Student: The target is a DUF559 domain-containing protein from Alphaproteobacteria, and the binder is a 66-residue minibinder. The sequence shown for the target may be only one domain of it.
Target: MRAPVLTQKRARSLRRAMTPPEAALWLRLRARKPGRSTFRRQHAVGPYILDFYCAALRLAVEIDGSTHLSEDAAAHDARRTAWLNAQGIEVIRIPAVDVLRDADTAAEYIWQVAAARLASRAQIP
Starting binder: DEEEDERVELVERFEKALKKYKKKKKKKGGKSPASAFLDAVLSDESPDAFARLTWAEFREILDDLD

Predicted starting complex, target first:
Amino acid sequence: MRAPVLTQKRARSLRRAMTPPEAALWLRLRARKPGRSTFRRQHAVGPYILDFYCAALRLAVEIDGSTHLSEDAAAHDARRTAWLNAQGIEVIRIPAVDVLRDADTAAEYIWQVAAARLASRAQIP
Amino acid sequence: DEEEDERVELVERFEKALKKYKKKKKKKGGKSPASAFLDAVLSDESPDAFARLTWAEFREILDDLD
């Protein structure tokens, strides 16, 4: 019995505490295709941890399952989004149920937003 | 790494089961505890549970489909 192996597995799980909808979406985002930027999982920015983040485009993707928002929770979400936007980060929120229902479509939407954002950045200042 | 592979397999099993369920739902409806979950996924009427879905719950649903 090797305690280090069990400890490593627990540490990895903590760093990558994905839910099933997050895992389904990640299967699509981790695939690389020519002309597409790389997403990272659980990227820390300031006081927040983003579900997925594309640094090249400053594009975050978050799986939204918070439909029981108290007024305090809704205010926190608004402050989180405002802070991220102030950093130049755009946030896509996708309901968890939408990912479970059709992760391919969710990913395609994300890539369409990414392509549009890339095109906007290429325009003459 | 091995845990990630198991979770990927569970996700793929779920997605295949959901696709089959969509087809049967159009032709013939089925009823089971797992079909209630699949109905909820398709109906968009129980959004809160899906973000907090645990792997244990997910595995239990998939085992029920077998």
What does the site look like?

Tutor: One caution first: the structures here are computed models, and each verdict on binding is read from those models and their interface scores, not from an experiment. The site is mostly helical. One target patch, around Pro20, Ala23, Ala24 and Leu27, is greasy, with Arg28 and Arg30 nearby. Another runs through Val97, Leu100 and Arg101, and a loop at Gly65 to Thr67 borders it. In the starting model, binder helix 1 lies along both patches, with Val8 and Val11 on the first and Phe14 on Leu100. Binder Glu4 and Glu15 pair with target Arg30 and Arg28. Val41, Phe50 and Ala51 cover the second patch and the loop, while Trp55 and Phe58 sit by Pro20.

Student: Trial 1 is Asp44Gly + Phe50Ile, one mutation in a loop and one in helix 3. Does the variant bind more tightly or more loosely than the start?

Tutor: More tightly, by prediction, so both mutations enter the current lead. Phe50 rests on target Val97 and Leu100; Ile50 keeps both and adds Ala96. Gly44 still only grazes Arg101, and neighbouring Leu42 gains a backbone hydrogen bond to that arginine. Perhaps a compact greasy side chain suits this surface better than a broad ring, but the two mutations aren't separated.

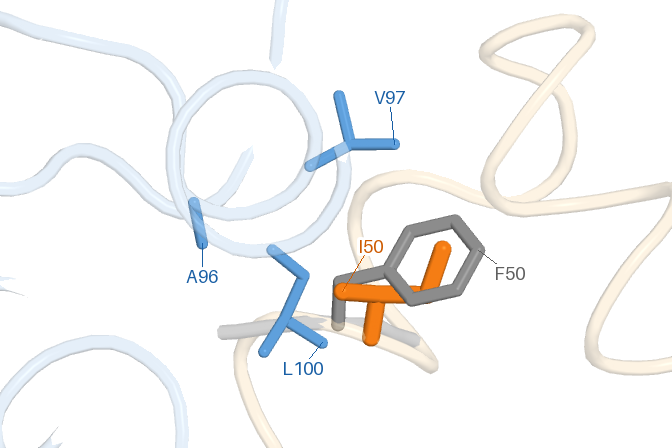
Close-up of Phe50Ile, with the old side chain gray, the new one orange and the target's Ala96, Val97 and Leu100 blue. Dashes in these pictures mark polar contacts in a single prediction; the text follows the consensus of the predictions, so the two can differ.

Student: Trial 2 is Val11Ile + Leu42Met + Ser43Thr + Asp48Glu. Is that harmful or helpful?

Tutor: Neither, according to the models, and the current lead stands. Ile11, in helix 1, reaches target Ala23 and Leu27 as well as the Ala24 that Val11 touches. Met42 keeps the backbone bond to Arg101, Thr43 stays marginal, and Glu48 keeps its hydrogen bond to Ser66. All four swaps preserve the general character of the side chain, which may be why little changes.

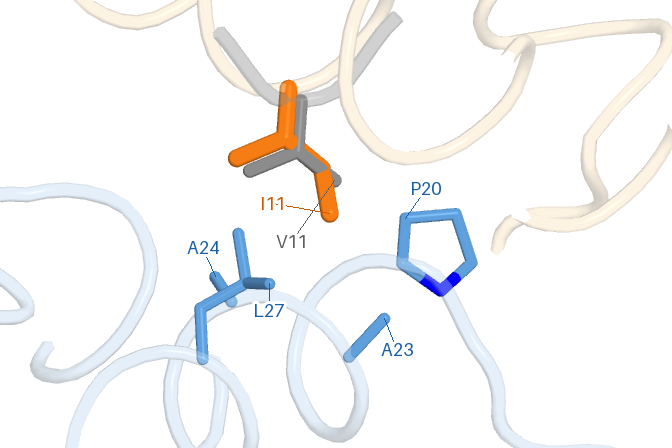
Close-up of Val11Ile beside the target's Pro20, Ala23, Ala24 and Leu27.

Student: Trial 3 is Phe37Pro + Asp48Asn, at helix 2 and helix 3. Is binding preserved, improved or reduced?

Tutor: Reduced, and by a lot, in the predictions; neither mutation is kept. Yet Asn48 still bonds to target Gly65 and Ser66, and Phe37 had only a glancing contact with Leu100 to lose. The contacts don't account for so large a drop. One suspect is proline, which fits poorly inside a helix and may disturb the binder itself.

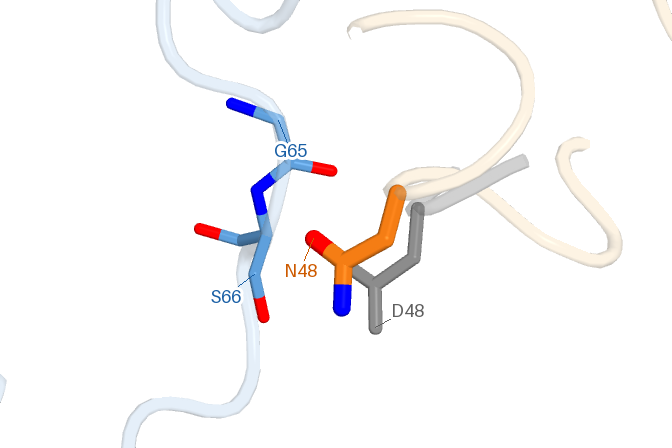
Close-up of Asp48Asn beside the target's Gly65 and Ser66.

Student: Trial 4 is Phe14Tyr + Leu42Tyr + Leu53Met + Phe58Trp. Tighter or looser than the current lead?

Tutor: Looser, the models suggest, so the lead is unchanged. There are gains: Tyr14 adds a hydrogen bond to the backbone of target Leu100, and Trp58 touches Leu100 as well as Pro20. But Tyr42 loses the backbone bond to Arg101, Met53 makes only faint contact with Pro20 where Leu53 sat firmly, and Ile50 lets go of Ala96. Those losses may outweigh the gains, though no single mutation can be blamed.

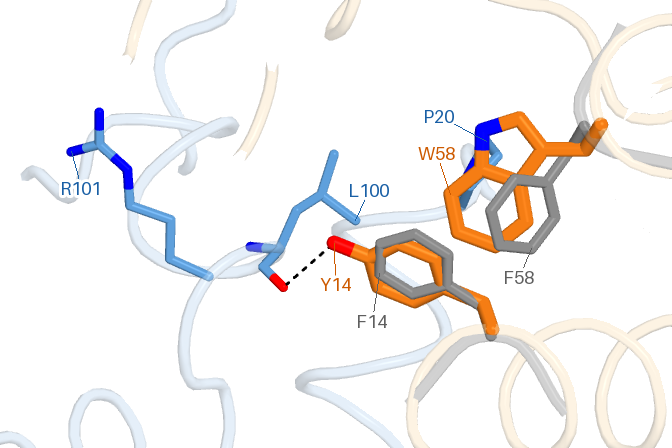
Close-up of Phe14Tyr and Phe58Trp beside the target's Pro20, Leu100 and Arg101.

Student: Trial 5 is Arg7Lys + Val11Gln + Ile50Thr + Leu53Val. Harmful or helpful?

Tutor: Harmful, and heavily so, by prediction; the current lead stays. Thr50 merely grazes Val97 and Leu100, where Ile50 was well packed. Gln11 still lies on Ala24, but it puts a polar group against a greasy patch. Lys7 remains peripheral, and Val53 keeps its hold on Pro20. Swapping greasy side chains for polar ones at 11 and 50 is the likeliest cause, with their shares unknown.

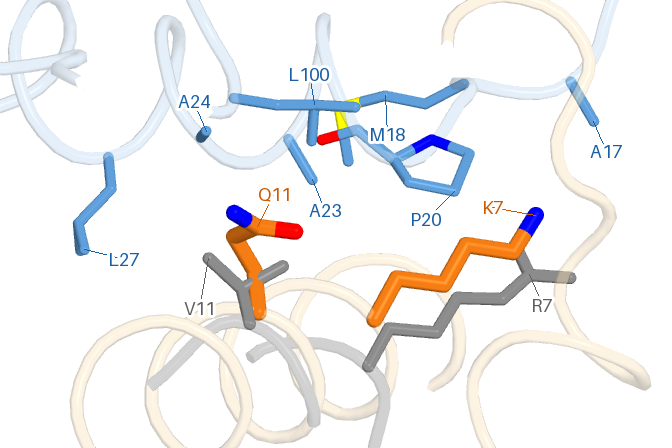
Close-up of Val11Gln and Arg7Lys beside the target's Ala17, Met18, Pro20, Ala23, Ala24, Leu27 and Leu100.

Student: Trial 6 is Glu12Leu + Glu45Thr, in helix 1 and a loop. Neither glutamate has a steady contact with the target. Is binding preserved, improved or reduced?

Tutor: Preserved, as far as the models can tell, so nothing is carried forward. Leu12 does find target Leu27, a sensible greasy pairing, while Thr45 touches nothing. An added contact at the rim evidently needn't buy a better prediction.

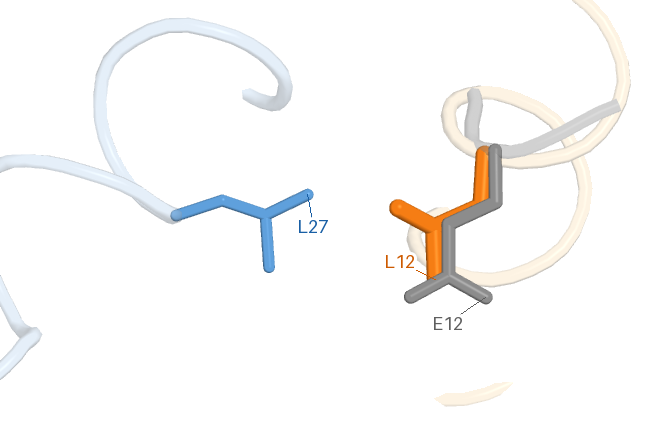
Close-up of Glu12Leu beside the target's Leu27.

Student: Trial 7 is Val8Ala + Phe14Tyr + Val41Ala + Asp48His. Does this variant bind more tightly or more loosely?

Tutor: More loosely, in the predictions, and the lead remains as it was. Val41 covers Leu100 and Arg101 and makes a backbone hydrogen bond to Arg101; Ala41 only skims Val97 and Arg101. His48 loses the bonds to Gly65 and Ser66. Ala8 still meets Leu27, and Tyr14 again bonds to the Leu100 backbone. Alanine is probably too small to fill the space at 41, but His48 may share the blame.

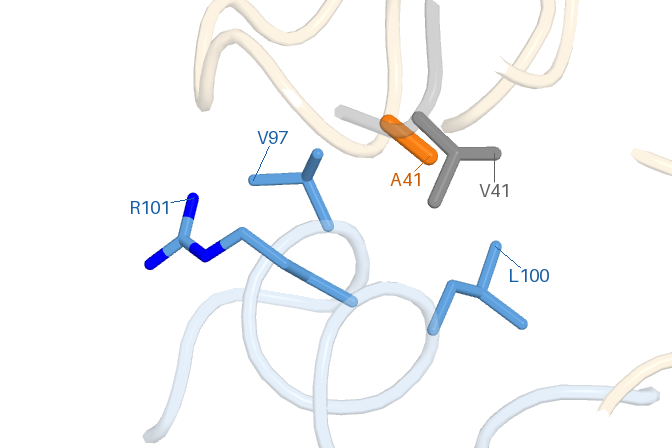
Close-up of Val41Ala beside the target's Val97, Leu100 and Arg101.

Student: Trial 8 is Val8Leu + Phe14Tyr + Ser46Gln + Leu53Val. Harmful or helpful?

Tutor: Helpful, by prediction, and all four mutations join the current lead. Leu8 spans target Ala23 and Leu27, where Val8 met only Leu27. Tyr14 adds its bond to the Leu100 backbone, Val53 stays on Pro20, and Gln46 has no steady contact. Leu42's backbone bond to Arg101 and Ile50's contact with Ala96 disappear. The larger greasy side chain at 8 may help, but the trial doesn't isolate it.

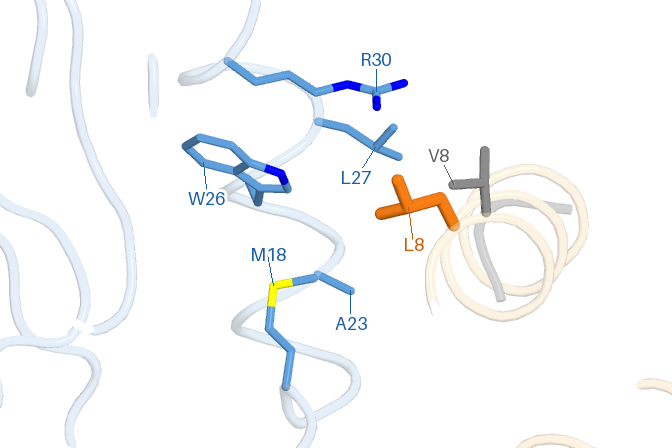
Close-up of Val8Leu beside the target's Met18, Ala23, Trp26, Leu27 and Arg30.

Student: So the current lead now has Leu8, Tyr14, Gly44, Gln46, Ile50 and Val53. Trial 9 is Tyr14Trp + Ser43Thr + Asp48Ser + Ile50Arg. Is binding preserved, improved or reduced?

Tutor: Reduced, the models say, so these mutations are dropped. Trp14 keeps both the packing on Leu100 and the bond to its backbone. Ser48 loses Ser66 of the target, and Arg50 abandons Val97. A charged side chain is a poor match for that greasy surface, which may explain part of the loss. Thr43 stays marginal.

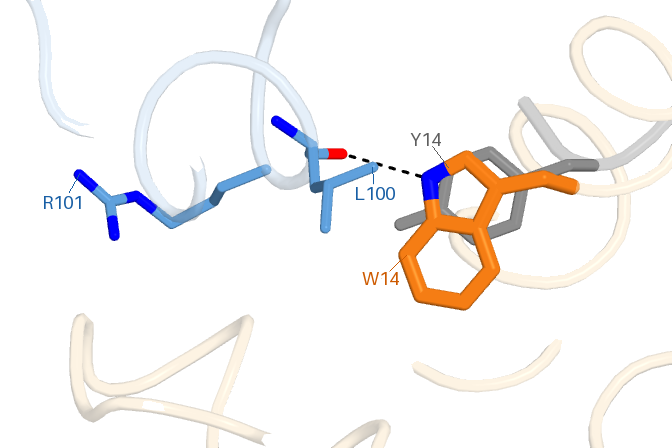
Close-up of Tyr14Trp beside the target's Leu100 and Arg101.

Student: Trial 10 is Tyr14Phe + Lys25Arg + Lys31Thr + Asp48Glu. Tighter or looser than the current lead?

Tutor: Neither; predicted binding is about equal, and the lead stays. Phe14 gives up the bond to the Leu100 backbone but keeps the packing. Glu48 retains the bond to Ser66 and adds a backbone-to-backbone one with Gly65. Positions 25 and 31 lie in a loop away from the target. The ring at 14 may matter more than its hydroxyl.

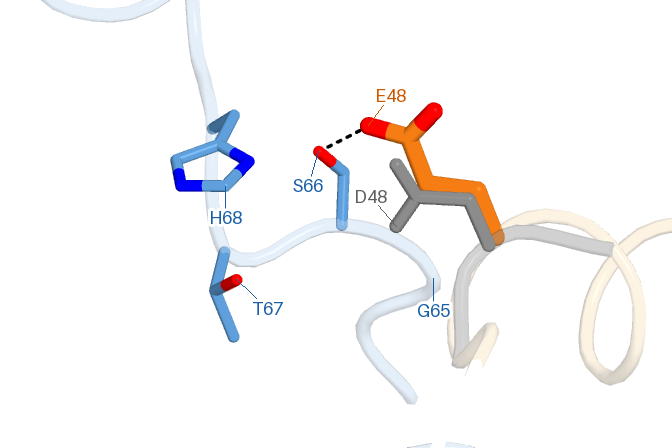
Close-up of Asp48Glu beside the target's Gly65, Ser66, Thr67 and His68.

Student: Trial 11 is Glu9Ala + Tyr14Phe + Gly30Pro + Leu38Ala. Harmful or helpful?

Tutor: Neither, apparently, on the computed evidence, so the current lead holds. Phe14 again keeps Leu100 without the hydrogen bond. Positions 9, 30 and 38 have no steady target contact before or after. Val11 loses Ala23 and Leu18 loses Arg101, while Asp48 gains a backbone bond with Gly65. Most of these changes fall outside the interface, which fits the flat result.

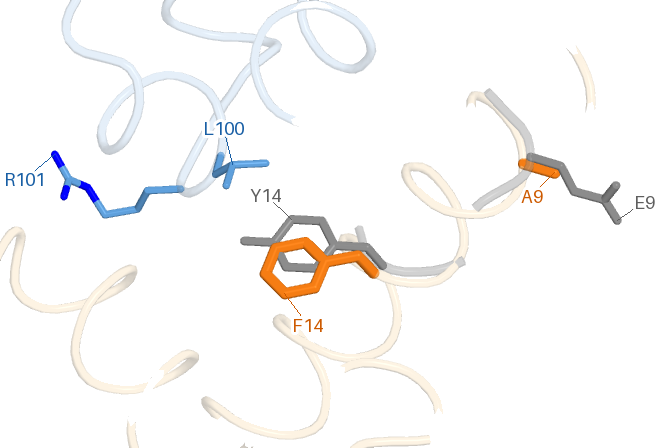
Close-up of Tyr14Phe and Glu9Ala beside the target's Leu100 and Arg101.

Student: Trial 12 is Leu8Lys + Lys22Met + Val41Met + Phe58Tyr. Is binding preserved, improved or reduced?

Tutor: Greatly reduced, by prediction, and the lead is untouched. Lys8 retains Leu27 but loses Ala23. Met41 keeps all of Val41's contacts, Tyr58 adds Leu100 to Pro20, and Met22 loses a slight touch on Arg101. The binder also shifts on the target, so individual contacts explain little. A charge placed on the greasy patch at 8 is one plausible cause.

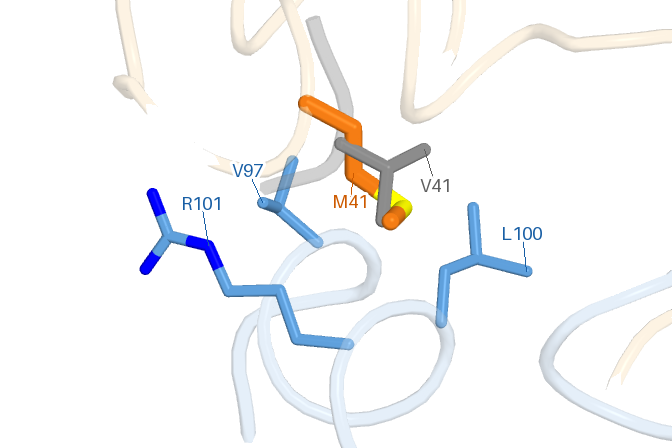
Close-up of Val41Met beside the target's Val97, Leu100 and Arg101.

Student: Trial 13 is Arg7His + Glu15Asn + Ala51Phe + Phe58Asp. Tighter or looser?

Tutor: Much looser, in the predictions, and the current lead stays. The model doesn't settle on a reliable placement, so new contacts can't be read. What was at stake is clear: Glu15's salt bridge with target Arg28, Ala51's snug fit on Gly65 and Phe58's packing on Pro20. Asn15 lacks the charge, Phe51 is far bulkier, and Asp58 is charged where a ring was. Any of these could contribute.

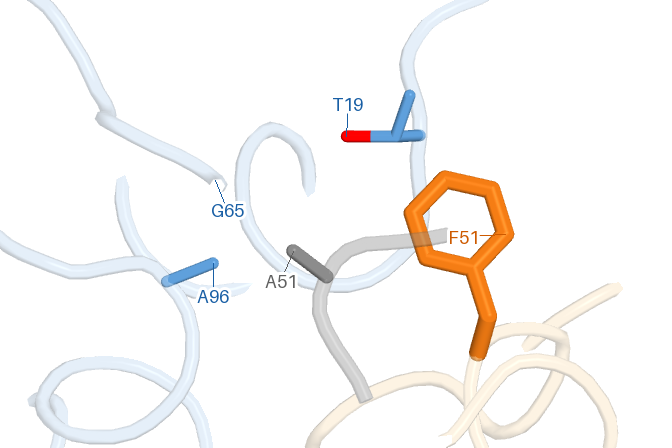
Close-up of Ala51Phe, with the variant laid onto the earlier design's pose, beside the target's Thr19, Gly65 and Ala96.

Student: Trial 14 is Val11Leu + Leu18Phe + Val41Ile + Ala51Val, all greasy for greasy. Harmful or helpful?

Tutor: Harmful, the models indicate, so none is adopted. Leu11 drops Leu27, while Phe18 stays on Arg101 and Val51 on Gly65. Ile41 even adds Val97, and Gln46 gains bonds to the backbone of Asp64, Ala96 and Val97. Elsewhere, Glu4 loses its salt bridge with target Arg41, and Leu8 loses Ala23. Extra bulk may upset a close fit, though which mutation does so is unclear.

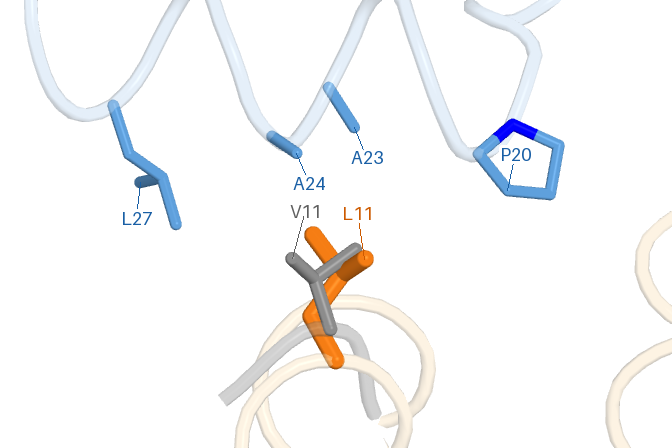
Close-up of Val11Leu beside the target's Pro20, Ala23, Ala24 and Leu27.

Student: Trial 15 is Val41Ile + Leu42Phe, neighbours in helix 2. Is binding preserved, improved or reduced?

Tutor: Reduced, by prediction; the lead keeps Val41 and Leu42. Oddly, Ile41 holds every contact Val41 had, Phe42 gains packing and a backbone bond to Arg101, and Lys22 bonds to that residue's backbone. The contacts don't explain the loss.

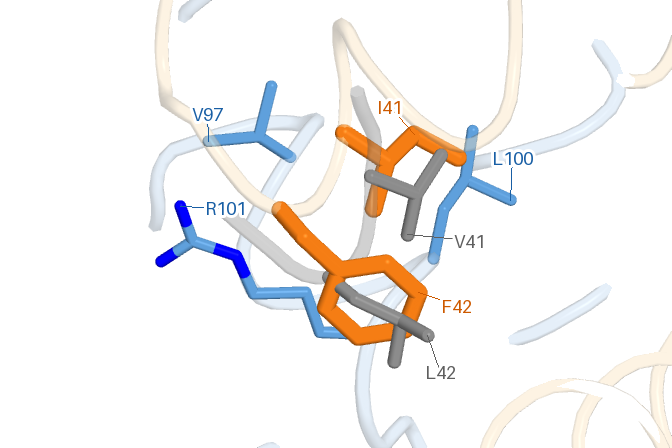
Close-up of Val41Ile and Leu42Phe beside the target's Val97, Leu100 and Arg101.

Student: Trial 16 is Glu15Gln + Ala51Ser + Val53Ile + Phe58Tyr. Tighter or looser than the current lead?

Tutor: Far looser, in the models, and the lead stands. Gln15 trades the salt bridge with Arg28 for a hydrogen bond to the backbone of Ala103, though Glu12 picks up Arg28. Ser51 adds a bond to the Gly65 backbone, Ile53 and Tyr58 remain on Pro20, and Val11 loses Leu27. Losing the negative charge at 15 may hurt, but the mutations came together.

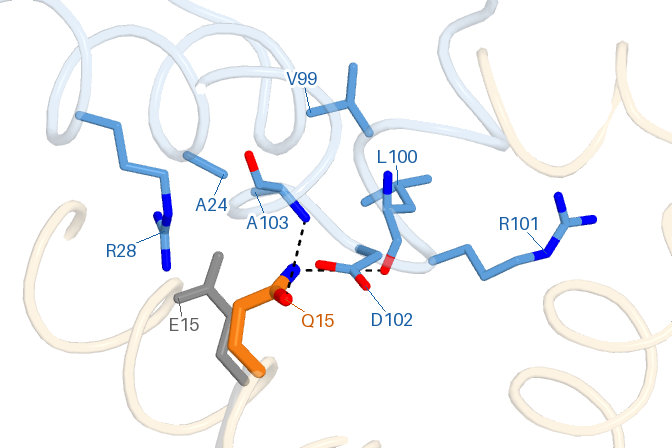
Close-up of Glu15Gln beside the target's Ala24, Arg28, Val99, Leu100, Arg101, Asp102 and Ala103.

Student: That was the last trial. Which design comes out on top?

Tutor: The one from trial 8, predicted to bind far better than the start. It carries Val8Leu, Phe14Tyr, Asp44Gly, Ser46Gln, Phe50Ile and Leu53Val.
Best design: DEEEDERLELVERYEKALKKYKKKKKKKGGKSPASAFLDAVLSGEQPDAIARVTWAEFREILDDLD

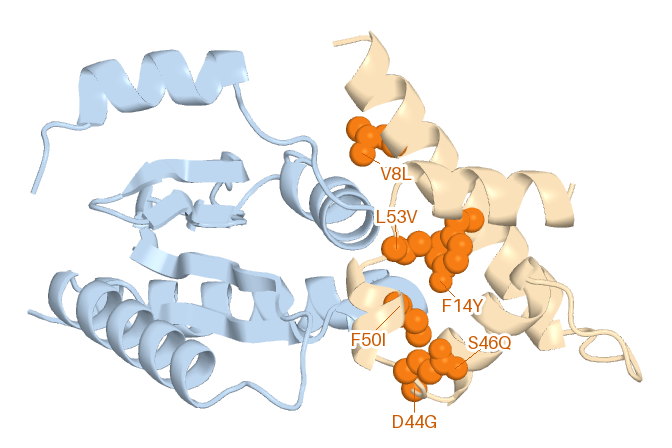
The whole final complex, with the target pale blue, the binder pale orange and the side chains that differ from the start shown as orange spheres.

Student: What, then, does this target want from a binder?

Tutor: The predictions favor a greasy face on helix 1: leucine at 8, and valine or isoleucine at 11, against Ala23, Ala24 and Leu27. At 14 they favor an aromatic ring on Leu100, with tyrosine and phenylalanine nearly interchangeable. Glu15 is worth keeping opposite Arg28, since both uncharged replacements sit in heavily losing sets. At 48 an acidic residue looks safest: glutamate does as well as aspartate, while asparagine, histidine and serine appear only in losing sets.

On the second patch, keep valine at 41 and a compact greasy residue such as isoleucine at 50. Alanine at 51 suits the tight spot by Gly65, and phenylalanine at 58 suits Pro20; every substitute tried at either place was in a losing set. Valine at 53 also serves Pro20. Trp55, which contacts Pro20 and bonds to the Met18 backbone, was never varied, so its importance is untested.

Avoid polar or charged side chains facing the greasy patches, and don't assume that more bulk or more contacts means better binding. Most mutations were tried in groups, so treat these as leanings, not rules.